# Shaping a nanobody against a bacterial copper-binding protein

The target was a copper-binding protein from Pseudomonadota, or possibly one domain of it. The site combined a helical stretch with neighbouring strands rich in aromatic side chains. All structures and binding effects described here were model predictions, not experimental findings.

Target sequence: MKILALLLLITFSAKAESRDFVCYFEKKSEVMKDFSTEEQTTESNNSNKELIQIIGAPVSVMVGKSELIYRVKVYNRENKLIFKIIEANDQSIIGWNEEQKFSTFFSLEKQTMVFTELLSGDHVAAYFYSCMRVSS

Starting nanobody: QVKLEESGGGLVQAGGSLRLSCAASGRISLILAVGWFRQTPGKERELVAAIIWSDDRTHYADSVKGRFTISRDNAKSTVYLQMNSLKPEDTAVYYCAANVIGSGPNYWGPGTQVTVSS

Computed backbone of the complex, before any changes:
């Protein structure tokens, strides 16, 4: 009966390989074409607060084998971004979204996520998130 | 990146009407909501109206309900603000802003001046 217990542990382990997170926006940092910089946070940006409150959208992130899937739900619509995993190890994941030209770095160790718009042409922007693993 | 450009501002008599336009370009498939904001000198920008991209649900500031209407044209990715029964206190620089990616910040247009004379 130890083999059956081991097989049950293997099935539970396979379930645990699917990793889901809820991520919270912390900061956007920009460097503009004229070298001016701008930062936006949920705490210090009163003019953005109204649109955030209207859509009020937490972000879910699912880390699969070949894809990192970003979802945000606003009322009855879900926007989905699929990042192809280019490089991954037990500490971090690097992903690319070809359609939108975003890169992402997800730190499994720190449970943080950064999106980067390096291909915007007019400026550089980075979006910083803190993430928490969701219990299944 | 989302780029926004406002147009349609100007000088108008009290009781008159103006229609503002906000043309969106770039990564517009990521837009979740667009809002119109206004700002007078020395004050923070205030939300005037917003439209949710998924179902065109709208929200208005109490000071403009019944006078202003926000709408959009899906084919052109343009958002409109119809401003009727204008009052001198509606005088401001009007900005459109887009929320993308969800819990993130807004992208802003450069603004258009609206001046309502008595």
């Amino acid at each position: 009966m130890k083999i059956l217990a081991l097989l049950l542990l293997i099935t539970f382990s396979a379930k645990a390989e699917s990793r889901d997170f809820v991520c919270y926006f912390e900061k956007k940092s920009e460097v503009m074409k004229d070298f001016s910089t701008e930062e936006q946070t949920t705490e210090s940006n009163n003019s953005n607060k109204e649109l955030i409150q209207i859509i009020g959208a937490p972000v879910s992130v699912m880390v699969g084998k070949s894809e990192l899937i970003y979802r945000v739900k606003v009322y009855n619509r879900e926007n989905k971004l699929i990042f192809k995993i280019i490089e991954a190890n037990d500490q971090s994941i690097i992903g690319w979204n070809e359609e939108q030209k975003f890169s992402t770095f997800f730190s499994l160790e720190k449970q943080t996520m950064v999106f980067t718009e390096l291909l915007s042409g007019d400026h550089v922007a980075a979006y910083f998130y803190s993430c928490m693993r969701v219990s299944s | 990146q989302v780029k926004l450009e406002e147009s349609g501002g100007g000088l108008v008599q009290a009781g008159g009407s103006l229609r503002l336009s906000c043309a969106a370009s770039g990564r517009i498939s990521l837009i979740l909501a667009v809002g119109w904001f206004r700002q007078t000198p020395g004050k923070e920008r205030e939300l005037v109206a917003a439209i949710i991209w998924s179902d065109d649900r709208t929200h208005y500031a109490d000071s403009v309900k019944g006078r202003f209407t926000i709408s959009r044209d899906n084919a052109k990715s343009t958002v409109y603000l119809q401003m009727n029964s204008l009052k001198p206190e509606d005088t401001a620089v009007y900005y459109c802003a887009a929320n993308v990616i969800g819990s993130g910040p807004n992208y802003w247009g450069p603004g258009t001046q609206v001046t309502v004379s008595s």

Residues are numbered sequentially along each chain, without an antibody numbering scheme. Each round altered the current lead, the best design up to that point.

## CDR3 between the strands and the helix

Round 1 made the replacement I101→K in CDR3. The isoleucine had rested against target Y70, F102, F115 and Y127, with a backbone hydrogen bond to Y70. Relative to the current lead, the lysine was predicted to disfavor complex formation. No reliable pose emerged, plausibly because a charge is costly to bury among aromatic rings.

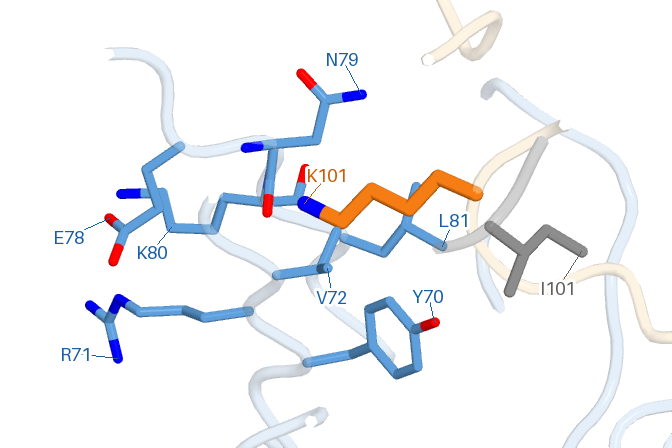
I101→K laid onto the earlier pose near target Y70, V72 and L81, with the old side chain gray, the new one orange and target residues blue. Only one of the repeated predictions is pictured each time, with dashes for its possible hydrogen bonds; the text goes by what most predictions agree on, which may be fewer bonds.

Round 2 combined N99→V, S103→Y and Y107→W. N99 had touched target L51 and I55, S103 had grazed F25 and Y129, and Y107 had hydrogen-bonded to E117 and Y127. In the model, the set seemed binding-neutral and was not kept. Valine held the same partners, the new tyrosine reached target I52 and G56 through P58, and tryptophan lay against Y127 without the hydrogen bonds. Gains and losses may have cancelled.

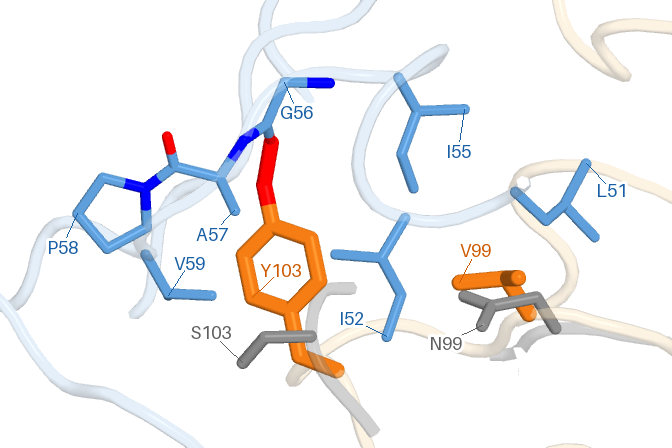
S103→Y and N99→V beside target L51, I52, I55 and A57.

## CDR1 and the adjacent loops

Round 3 paired L32→W in CDR1 with N99→Y. L32 had met target I55, V74 and N79, while N99 lay on L51 and I55. Given both rings, the binder was expected to bind worse. The model could not place it with confidence; crowding near target I55 was one possible cause.

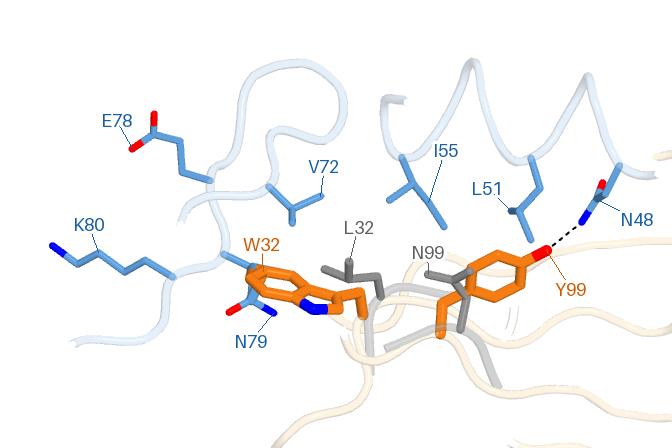
L32→W and N99→Y near target L51, I55, V72 and N79.

Round 4 introduced L30→K, L32→A and G104→R. L30 had leaned on target Q100 and F102, L32 on I55, V74 and N79, and G104 had only brushed F25 and I52. The trio was predicted to disfavor the complex. The pose became uncertain, so lost leucine contacts could not be separated from added charge as the cause.

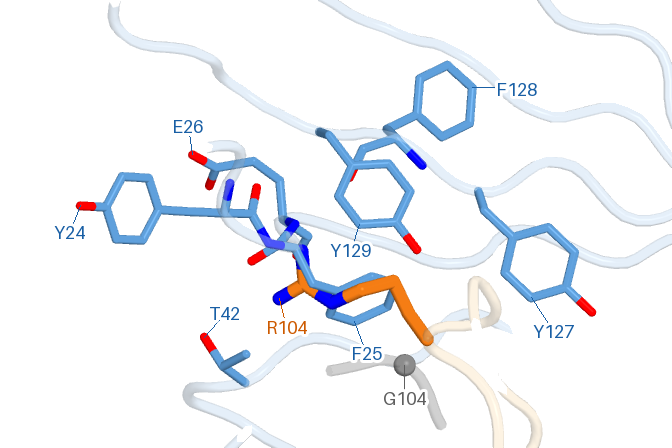
G104→R laid onto the earlier pose near target F25, Y127 and Y129.

Round 5 tested R27→N alone. This CDR1 arginine had formed a salt bridge with target E117 and a hydrogen bond to the Q100 backbone. The replacement looked neutral for computed binding and was set aside. Asparagine only skimmed target E99 and Q100, suggesting that the salt bridge contributed little, as is common when water competes for the charges.

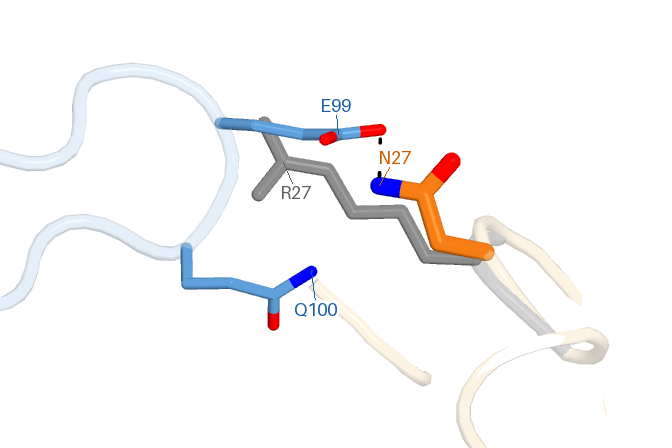
R27→N near target E99 and Q100, with the old binder laid onto the new pose.

Round 6 made L32→D, replacing the leucine against target I55, V74 and N79. With aspartate there, the binder was expected to bind about as before, and the lead stood. The aspartate touched target V72 and V74 and hydrogen-bonded to N79, while binder D55 gained a salt bridge with target R77. These polar contacts may have offset lost hydrophobic contact.

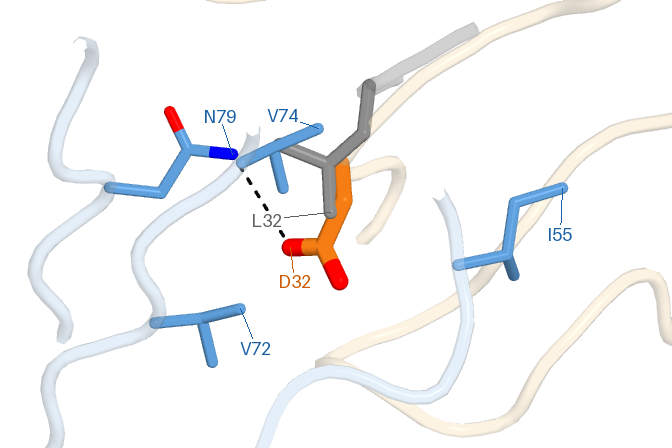
L32→D among target I55, V72, V74 and N79.

## CDR2 and the CDR3 contact surface

Round 7 brought together A50→F, S103→D and P105→A. Binder A50 had lightly touched target L51 and I54, S103 had grazed F25 and Y129, and P105 had sat against F25, K28 and Y127. Together they were predicted to disfavor association. With no dependable pose, added bulk, added charge and a smaller side chain at 105 all remained possible explanations.

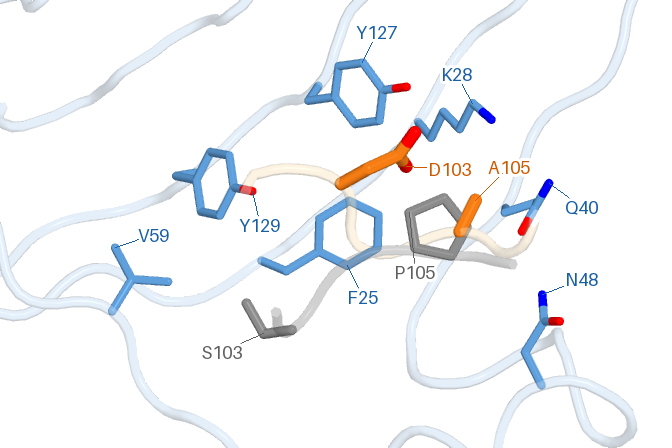
S103→D and P105→A laid onto the earlier pose near target F25, K28, Y127 and Y129.

Round 8 joined L30→H to W53→E. L30 had contacted target Q100 and F102, whereas W53 in CDR2 had scarcely reached R77. The pair seemed to hurt modelled binding. No convincing pose was found, and the contacts did not identify the cause, although both replacements made a hydrophobic position more polar.

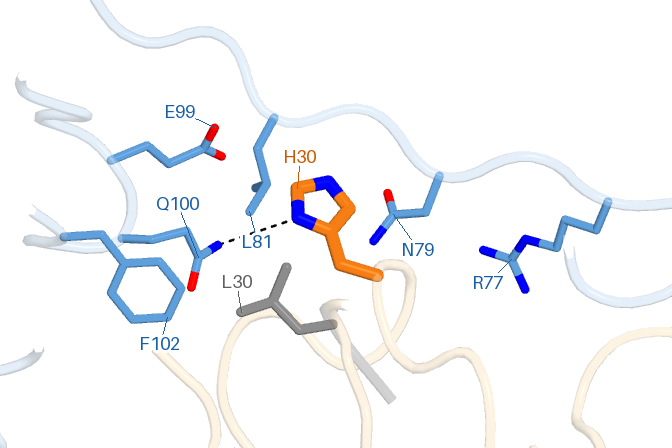
L30→H near target L81, Q100 and F102.

Round 9 tested P105→L, at the proline resting on target F25, K28 and Y127. Given this leucine, the binder was expected to bind better, and it became the current lead. Leucine kept target F25 and K28, left Y127, and reached Q40, T41, T42 and N48. Its longer side chain probably filled this patch more fully, though removing proline may also have freed the loop: binder I101 shifted too.

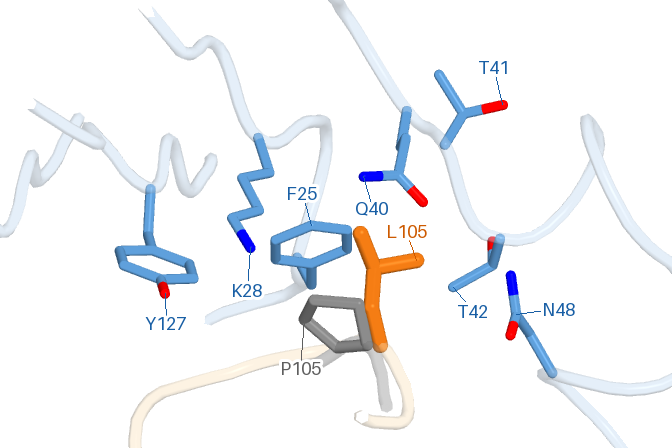
P105→L against target F25, K28, Q40, T41 and T42.

Round 10 combined I101→M and G102→L. I101 now lay against target Y70, V72, N79, K80 and L81, while G102 offered only a backbone hydrogen bond to Y129. The pair was predicted to favor complex formation and was carried forward. Methionine retained target Y70, N79 and L81. Leucine settled among Y70, L81, F83, F102 and F115, its backbone bonding to Y70 and Y129. Filling this hydrophobic pocket was a likely benefit, although neither replacement was tested alone.

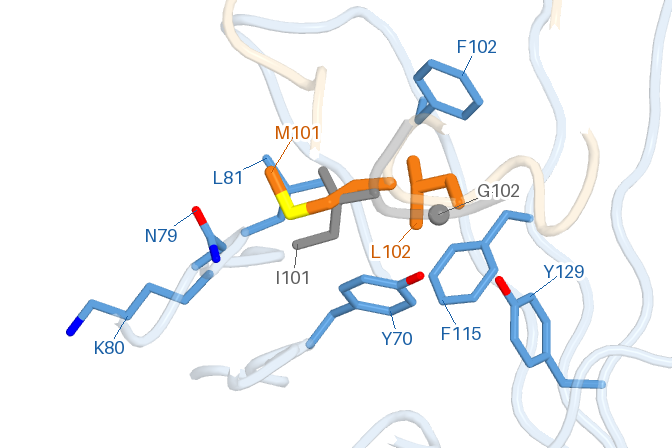
G102→L and I101→M among target Y70, L81, F102, F115 and Y129.

Round 11 made R57→Y in CDR2, where arginine had lain against target Y75. This seemed neutral for predicted binding and was not adopted. Tyrosine touched both Y75 and R77, but binder S54 lost its contact with R77, so contact may simply have been redistributed.

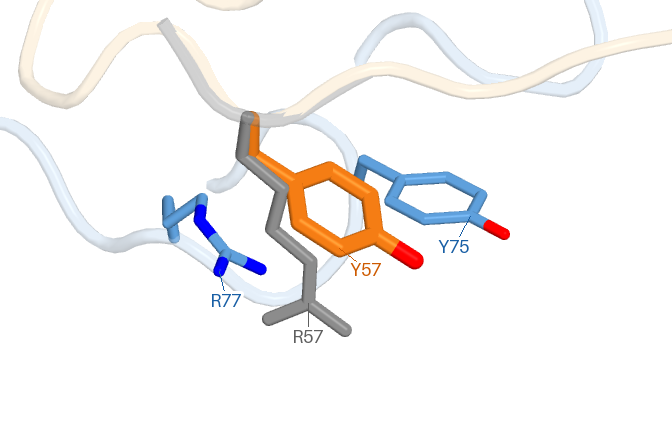
R57→Y beside target Y75 and R77, with the old binder laid onto the new pose.

## The aromatic pocket and the helix face

Round 12 paired L102→D with G104→L. L102 had occupied the pocket around target Y70, L81 and F115, and G104 had brushed F25, T42, I52 and Y129. So altered, the binder was expected to bind far worse. Aspartate hydrogen-bonded to target Y129 but lost the pocket contacts, while the new leucine met F25 and bonded through its backbone to N45. Exchanging a buried hydrocarbon for a carboxylate probably explained much of the loss, though position 104 may have contributed.

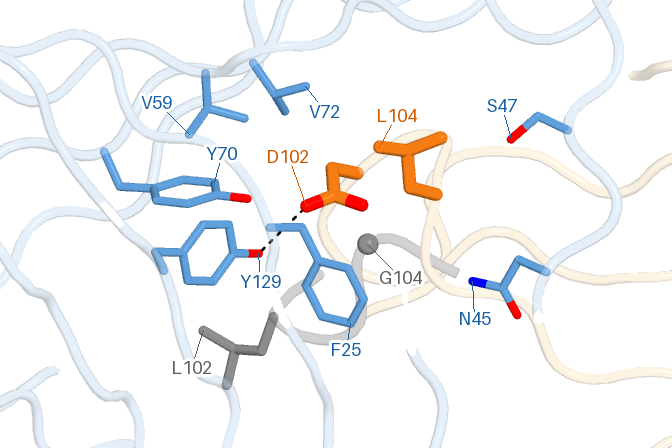
L102→D and G104→L near target F25, N45, Y70 and Y129, with the old binder laid onto the new pose.

Round 13 introduced H59→N and M101→F. H59 had touched target I54 and hydrogen-bonded to Y75; M101 had touched Y70, N79 and L81. Relative to the current lead, the pair was predicted to disfavor the complex. Asparagine made no lasting contact. Phenylalanine extended to target V59, R71, V72 and K80, but binder L102 lost its backbone bond to Y70. The rigid ring may have displaced the loop, or the histidine may have been missed.

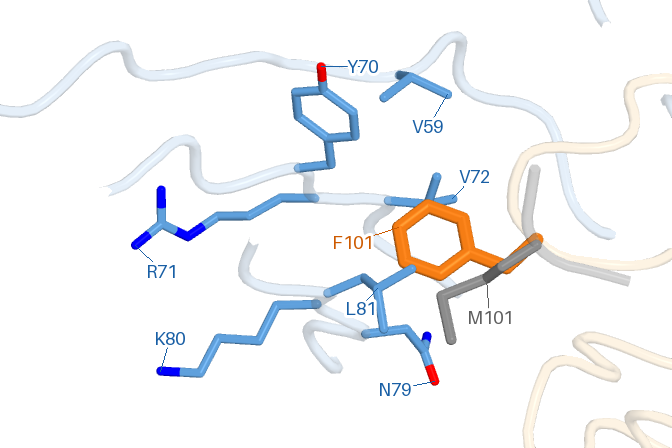
M101→F among target V59, Y70, V72, N79 and L81.

Round 14 combined R57→G, N99→I and N106→A. R57 had rested on target Y75, N99 on L51 and I55, and N106 had hydrogen-bonded to N48 and touched L51. The set seemed to help computed binding and became the current lead. Glycine hardly reached target R77, isoleucine added I54 to L51 and I55, and the alanine backbone bonded to N45. Isoleucine plausibly suited the hydrophobic helix face, but the credit could not be divided, and valine there had accompanied no gain.

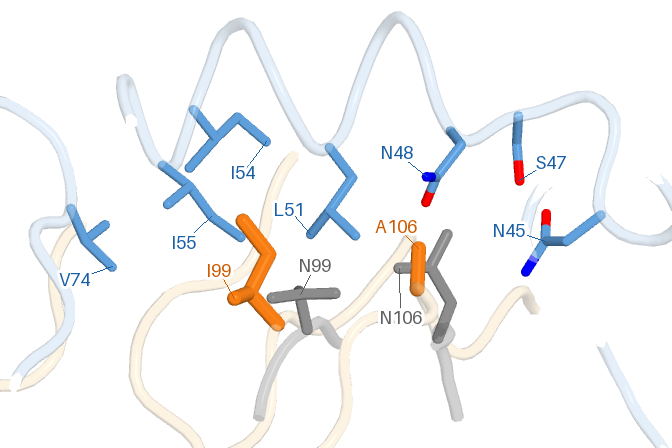
N106→A and N99→I beside target N45, N48, L51, I54 and I55.

Round 15 made L102→G, G104→P and A106→G. L102 had filled the pocket at target Y70, L81, F102 and F115, G104 had skimmed F25, T42 and Y129, and A106 had bonded to N45. With these replacements, the binder was expected to bind worse. Glycine at 102 kept only its backbone bond to target Y129, proline met F25, and position 106 lost its hydrogen bond. An emptied pocket was the likely cost, perhaps compounded by altered loop geometry.

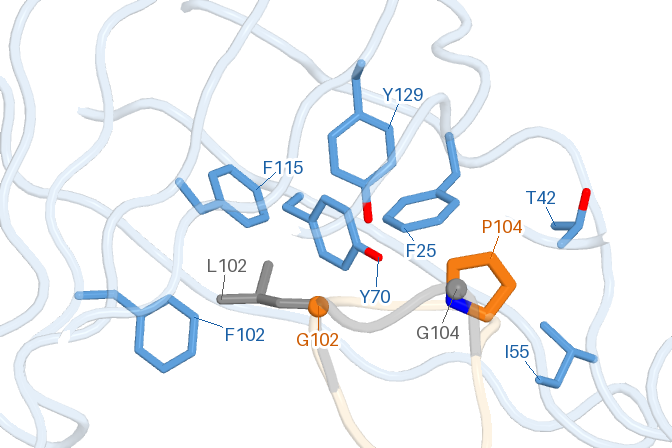
L102→G and G104→P near target F25, Y70, F102, F115 and Y129.

## The flanking loops and the CDR3 turn

Round 16 tried L30→R, S54→N and H59→Y. L30 had contacted target Q100 and F102, S54 had grazed R77 and N79, and H59 had lain on Y75. The combination was predicted to disfavor complex formation. Arginine stayed against target F102 and formed a salt bridge with E117, but neither CDR2 replacement held a steady contact. The new charge pair apparently did not make up for the contacts lost.

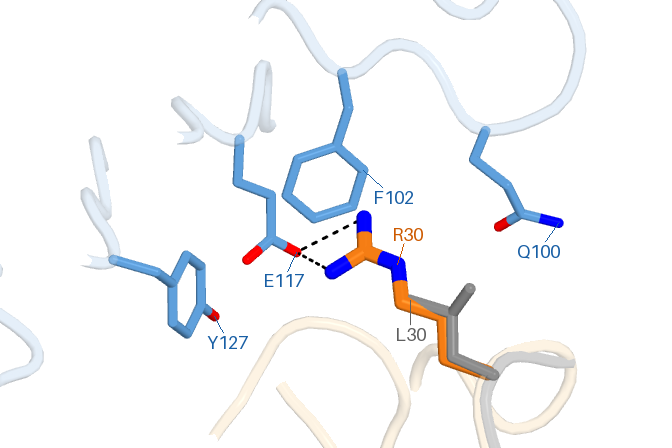
L30→R near target Q100, F102 and E117.

Round 17 introduced I99→Y, M101→F and G104→Y. I99 had covered target L51, I54 and I55, M101 had met Y70, N79, K80 and L81, and G104 had lightly touched F25, T42 and Y129. The aromatic set seemed to hurt predicted binding. Positions 99 and 101 kept their partners, phenylalanine added target V72, and the tyrosine at 104 reached F25, I55, A57 and V59 and bonded to the G56 backbone. The contacts did not explain the decline; strain in a crowded loop was one possibility.

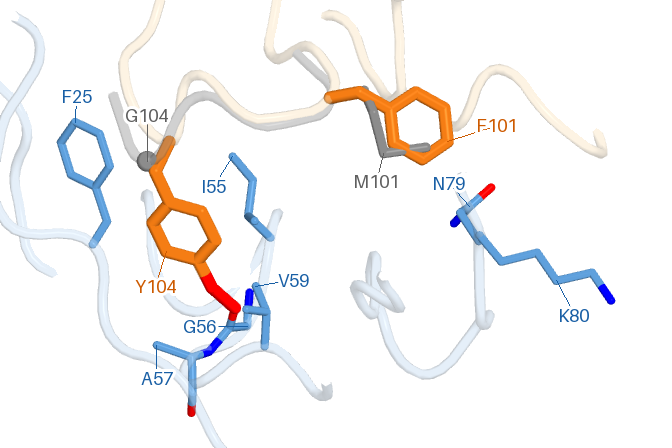
G104→Y and M101→F near target F25, I55, V59, N79 and K80.

## What the target asked of a binder

The best design came from round 14 and carried R57→G, N99→I, I101→M, G102→L, P105→L and N106→A. It was predicted to bind far better than the start, with a confidently modelled interface.

Final nanobody: QVKLEESGGGLVQAGGSLRLSCAASGRISLILAVGWFRQTPGKERELVAAIIWSDDGTHYADSVKGRFTISRDNAKSTVYLQMNSLKPEDTAVYYCAAIVMLSGLAYWGPGTQVTVSS

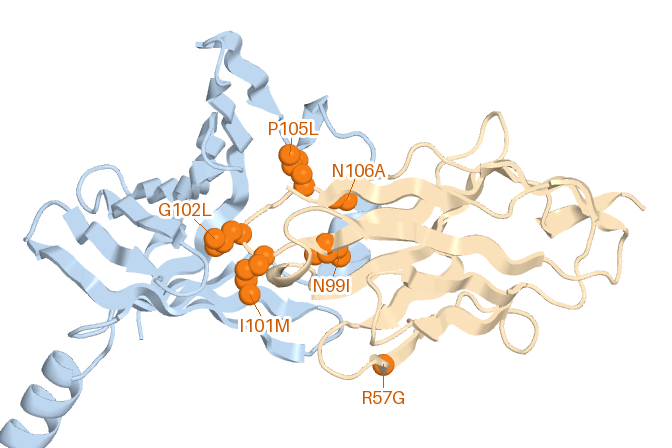
The whole final complex, with the target pale blue, the binder pale orange and side chains differing from the start shown as orange spheres.

The predictions favored an interface carried by aliphatic and similarly nonpolar CDR3 side chains. Binder L102 filled the pocket of target Y70, L81, F102 and F115 while its backbone bonded to Y70 and Y129. Binder M101 lay beside target Y70 and L81, and I99 covered L51, I54 and I55. Leucine at 105, against target F25, K28 and Q40, was the only replacement to give a predicted gain by itself.

The predictions also favored keeping binder L30, H59 and G104, since every variant altering them fared worse, though always alongside other replacements. Binder positions 27 and 57 were more tolerant, and 32 accepted aspartate. The choices to avoid were lysine at 101 and, on evidence from combined replacements, aspartate or glycine at 102 and aromatic rings at 99 or 101. Close nonpolar fit appeared to matter more than extra bulk or added salt bridges.